# Side-chain replacements in a minibinder against a Leptospiraceae lipoprotein

The target was a TIGR04452 family lipoprotein from Leptospiraceae: MVPILLLGLSFFVRCSSEETISVEDAQSQVFSAVQYVSKKCGDPAPSPPLIVFDEVYKRNLDLCTIAITRTECPFLGYPISCVLMYLDKEASNIPWYVNYEELNKIKFP

The starting binder had 78 residues: GMPEVTTIAYIIINLVKQGDVKRAKEEFEELEKEEKEEGSLRAYLVAMLAKKMIKYAEKGEEEKAEIIAKIIIWVLQQ

Structure prediction before any mutation:
């Protein structure tokens, strides 16, 4: 009985990991990733800037900012996975038939 | 396919621009149908962004809806 409850608690913690991040903190994380690449490439950040205006899922934000940090020079645009920040669906719940890898090669201003 | 997704997405963007949220919601049902038939991530992102754009338009948050519309267009142009 007790071991089952402990395992159940672990699953509940993982299921509740659809954590969101505030606008201010998410914007700060985006700016940090952008500054890193801008300095690495010697390029100004693309315009217009990537603006956060609602709470975002932590995983969606992380996928965006990781993809930004992996941008090959020159820094001409943001990876399309940054669109995930604007969705009402956490990235782990997006249908599996969707191919993530091809989209990260696409950049948008 | 993507041509149908693209066409419907632009229709929805224009309807939201005109303030016709009711018609935009009706057209979204067709967009979602075409998105599921296409099955690509690009089509999925366009549909989900259009849904969010319509939600902002319903709330009267026109500036946020315009930002989302620009993102949709960028996704479609890839």

The modelled site centred on the target's Ile80, Val83, Tyr86 and Leu87, which were covered by Leu45, Met48 and Leu49 of binder helix 3 and Ile68 and Ile71 of helix 4. Around this hydrophobic patch, the target presented Phe53, the acidic Asp54 and Asp88, a loop including Ile94 to Val98, and its C-terminal segment. Nothing was measured in the laboratory, and all structures and outcomes were computed. Each mutant was made from, and compared with, the best design so far, called the working design.

1. Upon Y44R, the complex was predicted to form less readily. Tyr44, in binder helix 3, had rested against the target's Ile94, Pro95 and Val98, whereas arginine retained only Pro95. A charged side chain may have been poorly suited to this nonpolar stretch of loop.

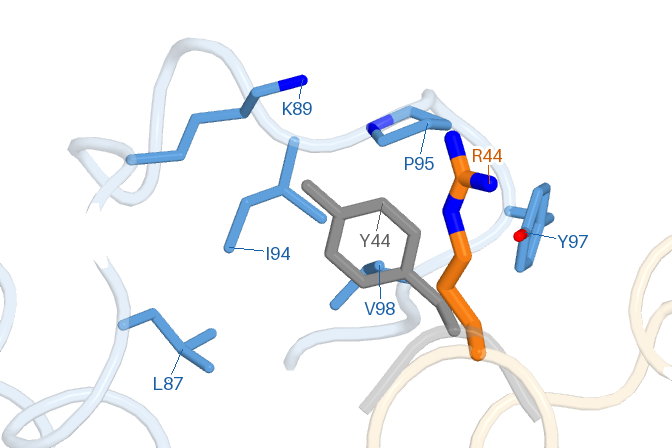
Y44R, with the old side chain in gray, the new in orange and target residues, including Ile94, Pro95 and Val98, in blue. In every panel, a dashed line is a polar contact in that particular model; only those that persist from model to model count as bonds in the text.

2. L49F and K64W were modelled together and appeared to impair binding severely. The binder's Leu49 had touched target Val83 and Leu87, and its Lys64 target Phe53, but the mutant could not be placed reliably. Either larger ring might have crowded the interface.

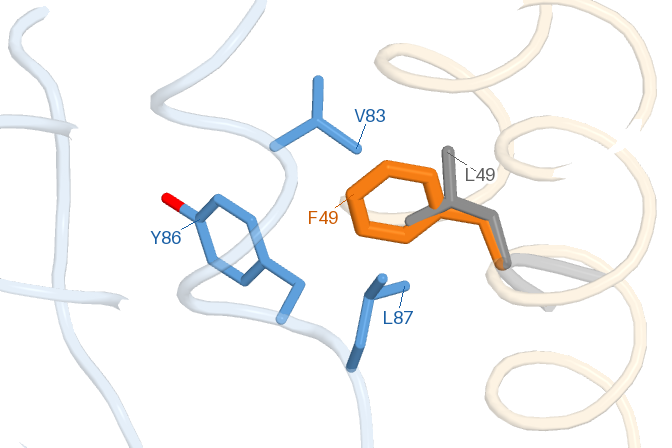
L49F, laid onto the earlier design's pose, beside target Val83, Tyr86 and Leu87.

3. In silico, the affinity of the K64R mutant was on par with that of the working design. The helix 4 arginine kept the contact with target Phe53, adding a hydrogen bond to its backbone and a salt bridge to target Asp54. The cost of shedding water may have offset these gains.

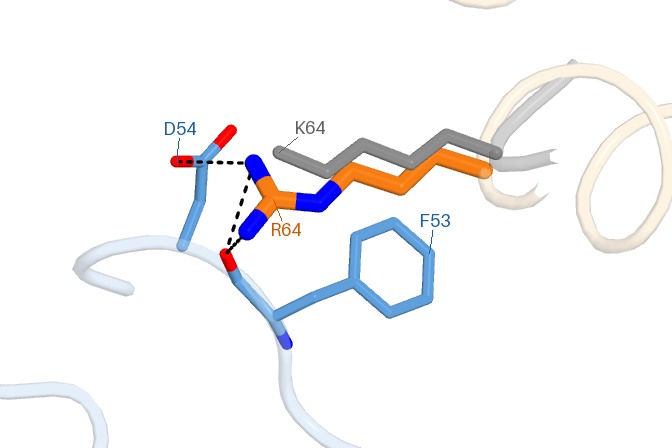
K64R beside target Phe53 and Asp54.

4. Y44F appeared to have no effect on predicted binding. Phenylalanine stayed against the target's Ile94 and Pro95 and exchanged Val98 for Lys89, suggesting that the tyrosine hydroxyl was dispensable.

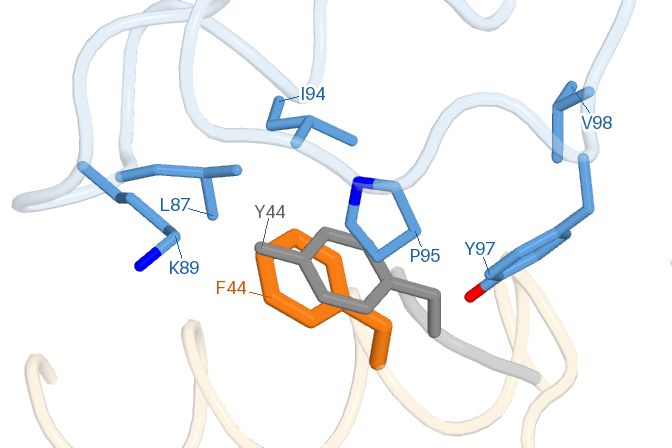
Y44F with target Lys89, Ile94, Pro95 and Val98.

5. With Y44H and Q78S, the complex was predicted to form about as readily as before. His44 gave up the tyrosine's contacts and only grazed target Tyr97. At the binder's C-terminus, where Gln78 had leaned on target Ile106, serine merely brushed that residue and target Ile80. Lost packing alone therefore seemed an incomplete explanation for mutant 1.

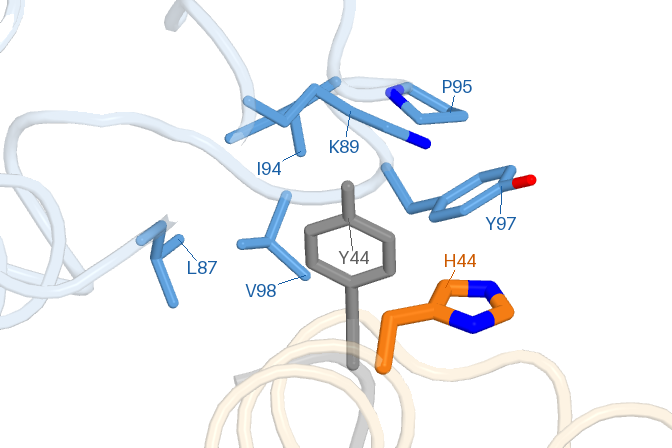
Y44H with target Ile94, Pro95, Tyr97 and Val98.

6. When I68M was modelled, it appeared to leave binding unaffected. Methionine, also hydrophobic, met the target's Phe53 and Tyr86 as isoleucine had. A new backbone hydrogen bond between binder Gly39 and target Asn99 brought no evident benefit.

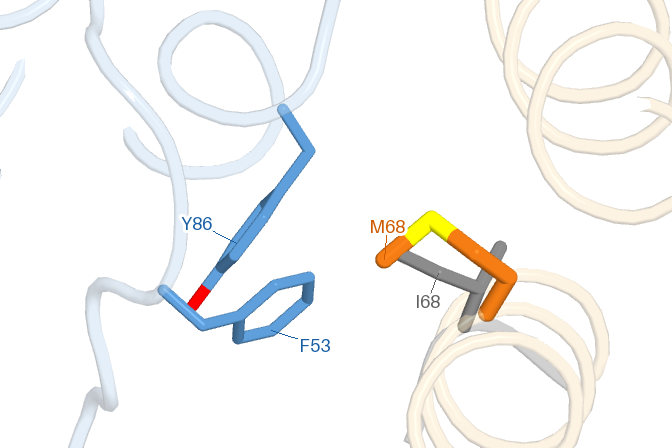
I68M beside target Phe53 and Tyr86.

7. The computed affinity of the I71G mutant fell far below that of the working design. Ile71 had sat against target Val83 and Tyr86, and no dependable arrangement emerged without it. Glycine removed a hydrophobic side chain and may also have loosened helix 4.

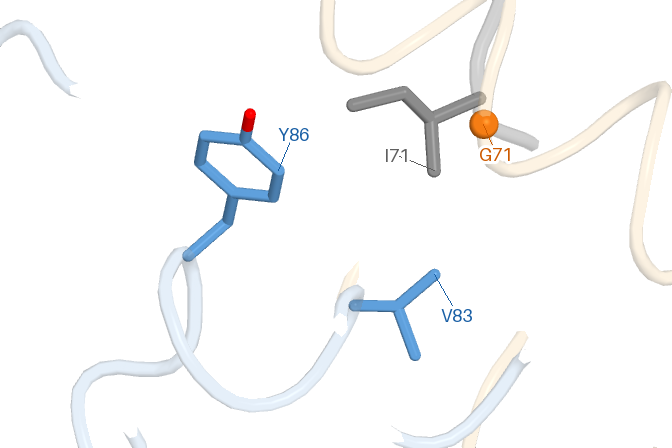
I71G beside target Val83 and Tyr86.

8. Y56F with I67P appeared to impair modelled binding. Phe56 still touched target Asp54 but lost the tyrosine's hydrogen bond to it and its contact with target Phe53, which Pro67 continued to meet. Binder Leu49 took over from Ile68 against target Tyr86, and binder Lys52 gained a salt bridge to Asp54. The missing hydroxyl, proline strain in helix 4, or both could have been responsible.

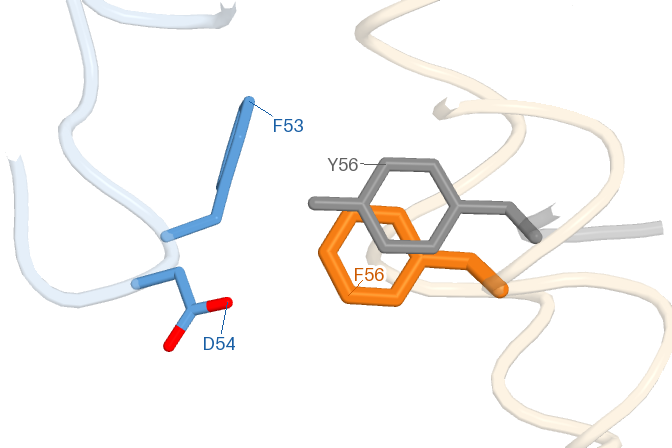
Y56F beside target Phe53 and Asp54.

9. After E35Q, the complex was expected to form about as readily. Both glutamate and glutamine at this helix 2 position only skimmed target Tyr97, so the charge probably mattered little.

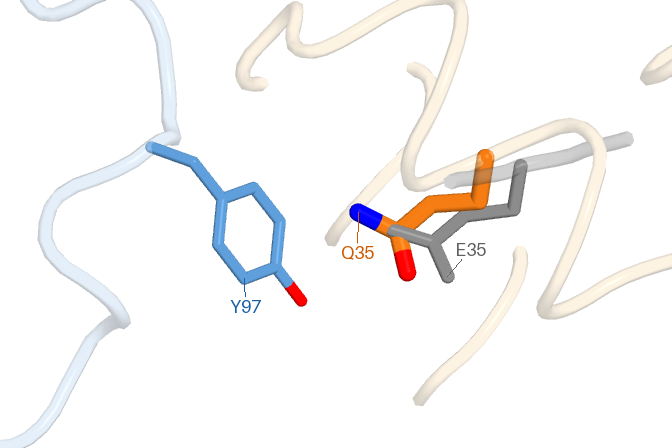
E35Q near target Tyr97.

10. The pair I68A and I71M, once modelled, appeared to weaken binding greatly. Between them, the isoleucines had covered target Phe53, Val83 and Tyr86, and the mutant had no convincing placement. Alanine may have left a gap, or methionine may have fitted position 71 poorly.

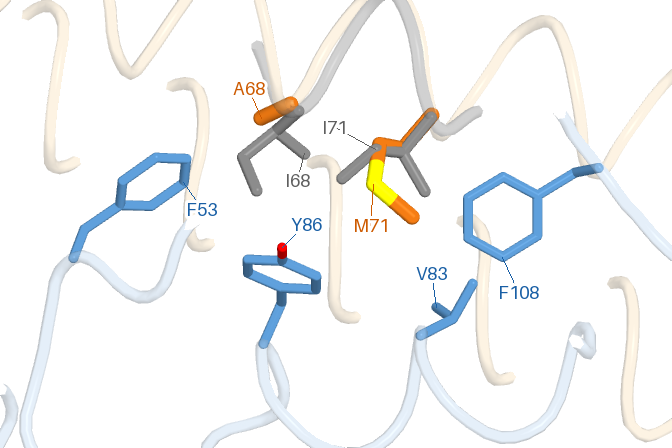
I68A and I71M with target Phe53, Val83, Tyr86 and Phe108.

11. In silico, the affinity of the mutant carrying K22E and W74R improved, and it became the working design. Trp74 had lain against target Phe108 and Pro109. Arg74 kept Phe108, reached target Pro48 and hydrogen-bonded to the backbones of Pro48 and Pro109, as suits a long donor facing loop oxygens. Binder Gln78 also gained contacts with target Phe108 and the Lys107 backbone. Position 22, in helix 2, made no lasting contact in either form, although its contribution was not isolated.

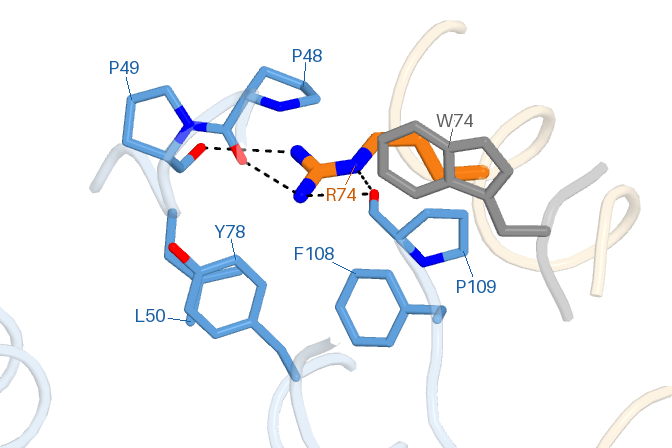
W74R with target Pro48, Pro49, Phe108 and Pro109.

12. Y44R, repeated in this new background, appeared to impair predicted binding sharply. Arginine again lost target Ile94 and kept Pro95. Elsewhere, binder Leu45 left target Val83, Arg74 lost its hydrogen bond to target Pro48, and Gln78 moved from target Phe108 to Ile106. Binder Lys64 gained a bond to the target's Phe53 backbone, but the wider fit seemed disturbed.

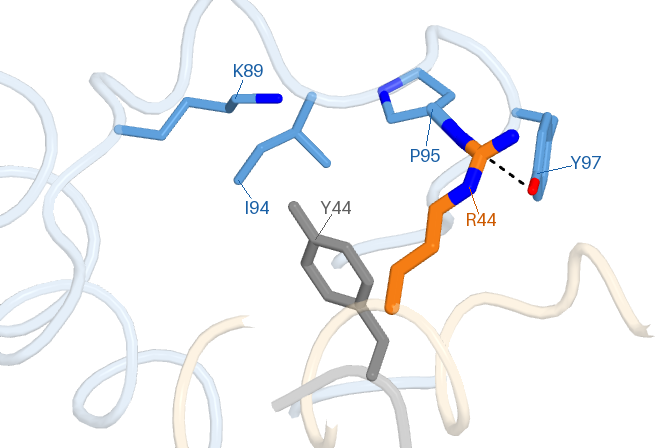
Y44R with target Lys89, Ile94, Pro95 and Tyr97.

13. Upon L41K and Y56E, the complex was predicted to form far less readily, and its geometry was uncertain. Leu41 had touched target Leu103, while Tyr56 had engaged target Phe53 and Asp54. Lysine on a nonpolar surface and glutamate beside an aspartate were both plausible liabilities.

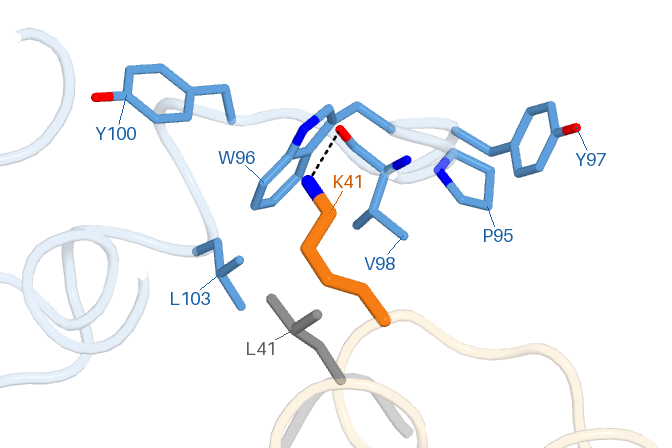
L41K with target Trp96, Val98 and Leu103.

14. Modelled jointly, L41I and K52R appeared to enhance binding, and both were carried forward. Ile41 kept target Leu103 and added Val98. Arg52 exchanged the lysine's salt bridge with target Asp88 for one with Asp54, and hydrogen-bonded to the backbone of target Leu87 as well as Tyr86. Binder Met48 also reached target Lys89. The gain could have come from broader packing, from arginine's ability to engage several oxygens, or from both.

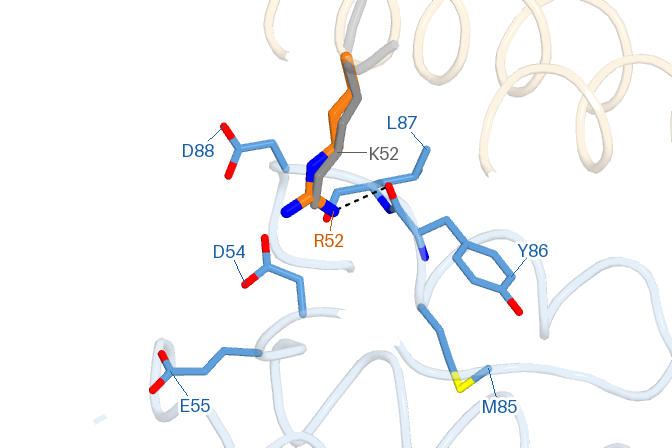
K52R with target Asp54, Tyr86, Leu87 and Asp88.

15. For L49R, K55G and I67L together, computed affinity declined steeply, and no trustworthy complex emerged. Leu49 had rested on target Val83, Tyr86 and Leu87, Lys55 had paired with target Asp88, and Ile67 had touched target Phe53. Burying a charge at position 49 was a likely cause, though the other replacements could have contributed.

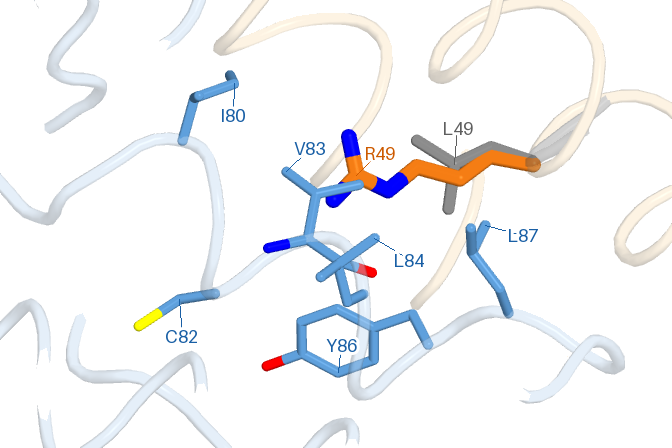
L49R, laid onto the earlier design's pose, with target Val83, Tyr86 and Leu87.

16. K51E appeared to improve predicted binding and was retained. Neither residue at this helix 3 position made persistent contact with the target, and binder Lys55 lost its salt bridge to target Asp88. The contacts did not explain the gain.

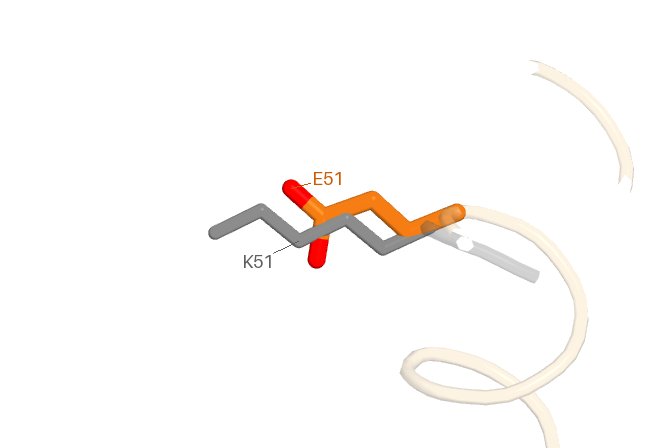
K51E, with no target residue near enough to be drawn.

17. With T6I, Y44R and L45A, the complex was predicted to form more readily, and all three were kept. Position 44 moved from target Ile94 to Trp96. Ala45 met target Ile80, Val83 and Trp96, where leucine had met only Val83, while position 6, in helix 1, remained without stable contact. Binder Ile41 gained target Ile80 and Ile106, and binder Arg42 bonded to the target's Lys107 backbone. Some packing was lost between Leu49 and target Leu87, and between Arg52 and target Tyr86 and Leu87. The smaller alanine may have let helix 3 settle differently and accommodate Arg44, but no mutant tested it alone.

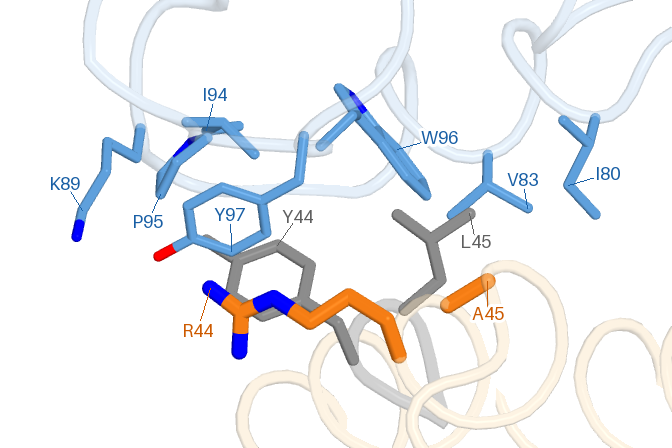
L45A and Y44R with target Ile80, Val83, Ile94 and Trp96.

Mutant 17 was the best design overall and was predicted to bind far better than the starting binder. It carried T6I, K22E, L41I, Y44R, L45A, K51E, K52R and W74R: GMPEVITIAYIIINLVKQGDVERAKEEFEELEKEEKEEGSIRARAVAMLAERMIKYAEKGEEEKAEIIAKIIIRVLQQ

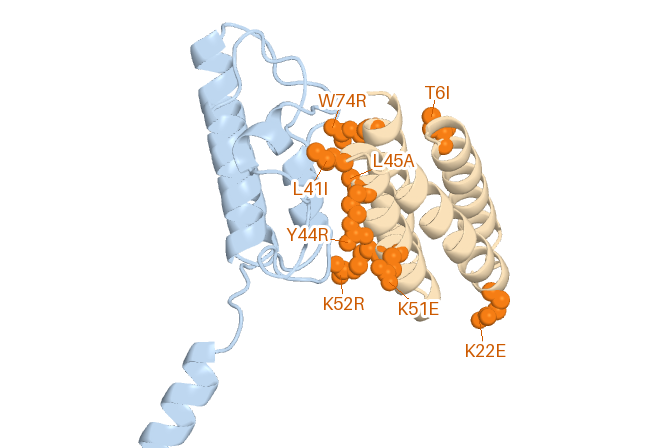
The final complex, with the target in pale blue, the binder in pale orange and side chains that differ from the start as orange spheres.

The predictions favored a hydrophobic face on binder helices 3 and 4. Ile41, a small Ala45, Met48 and Leu49 covered the target around Ile80, Val83, Leu87 and Trp96. Ile67, Ile68 and Ile71 met target Phe53 and Tyr86, with methionine tolerated at position 68, and Val75 met target Ile80 and Phe108.

Around that face, the favored designs carried hydrogen-bond donors: Arg52 and Tyr56 toward target Asp54, and Arg42, Arg52 and Arg74 toward the target backbone. Arg52 and Arg74 each arrived with a second replacement, so their individual value remained an inference. Glu51 was favored on its own, for reasons that stayed unclear.

The predictions argued against glycine at position 71, and against arginine at position 44 except alongside L45A and T6I. They also disfavored combinations that put charge at positions 41, 49 or 56, larger rings at 49 and 64, proline at 67 with phenylalanine at 56, or alanine at 68 with methionine at 71.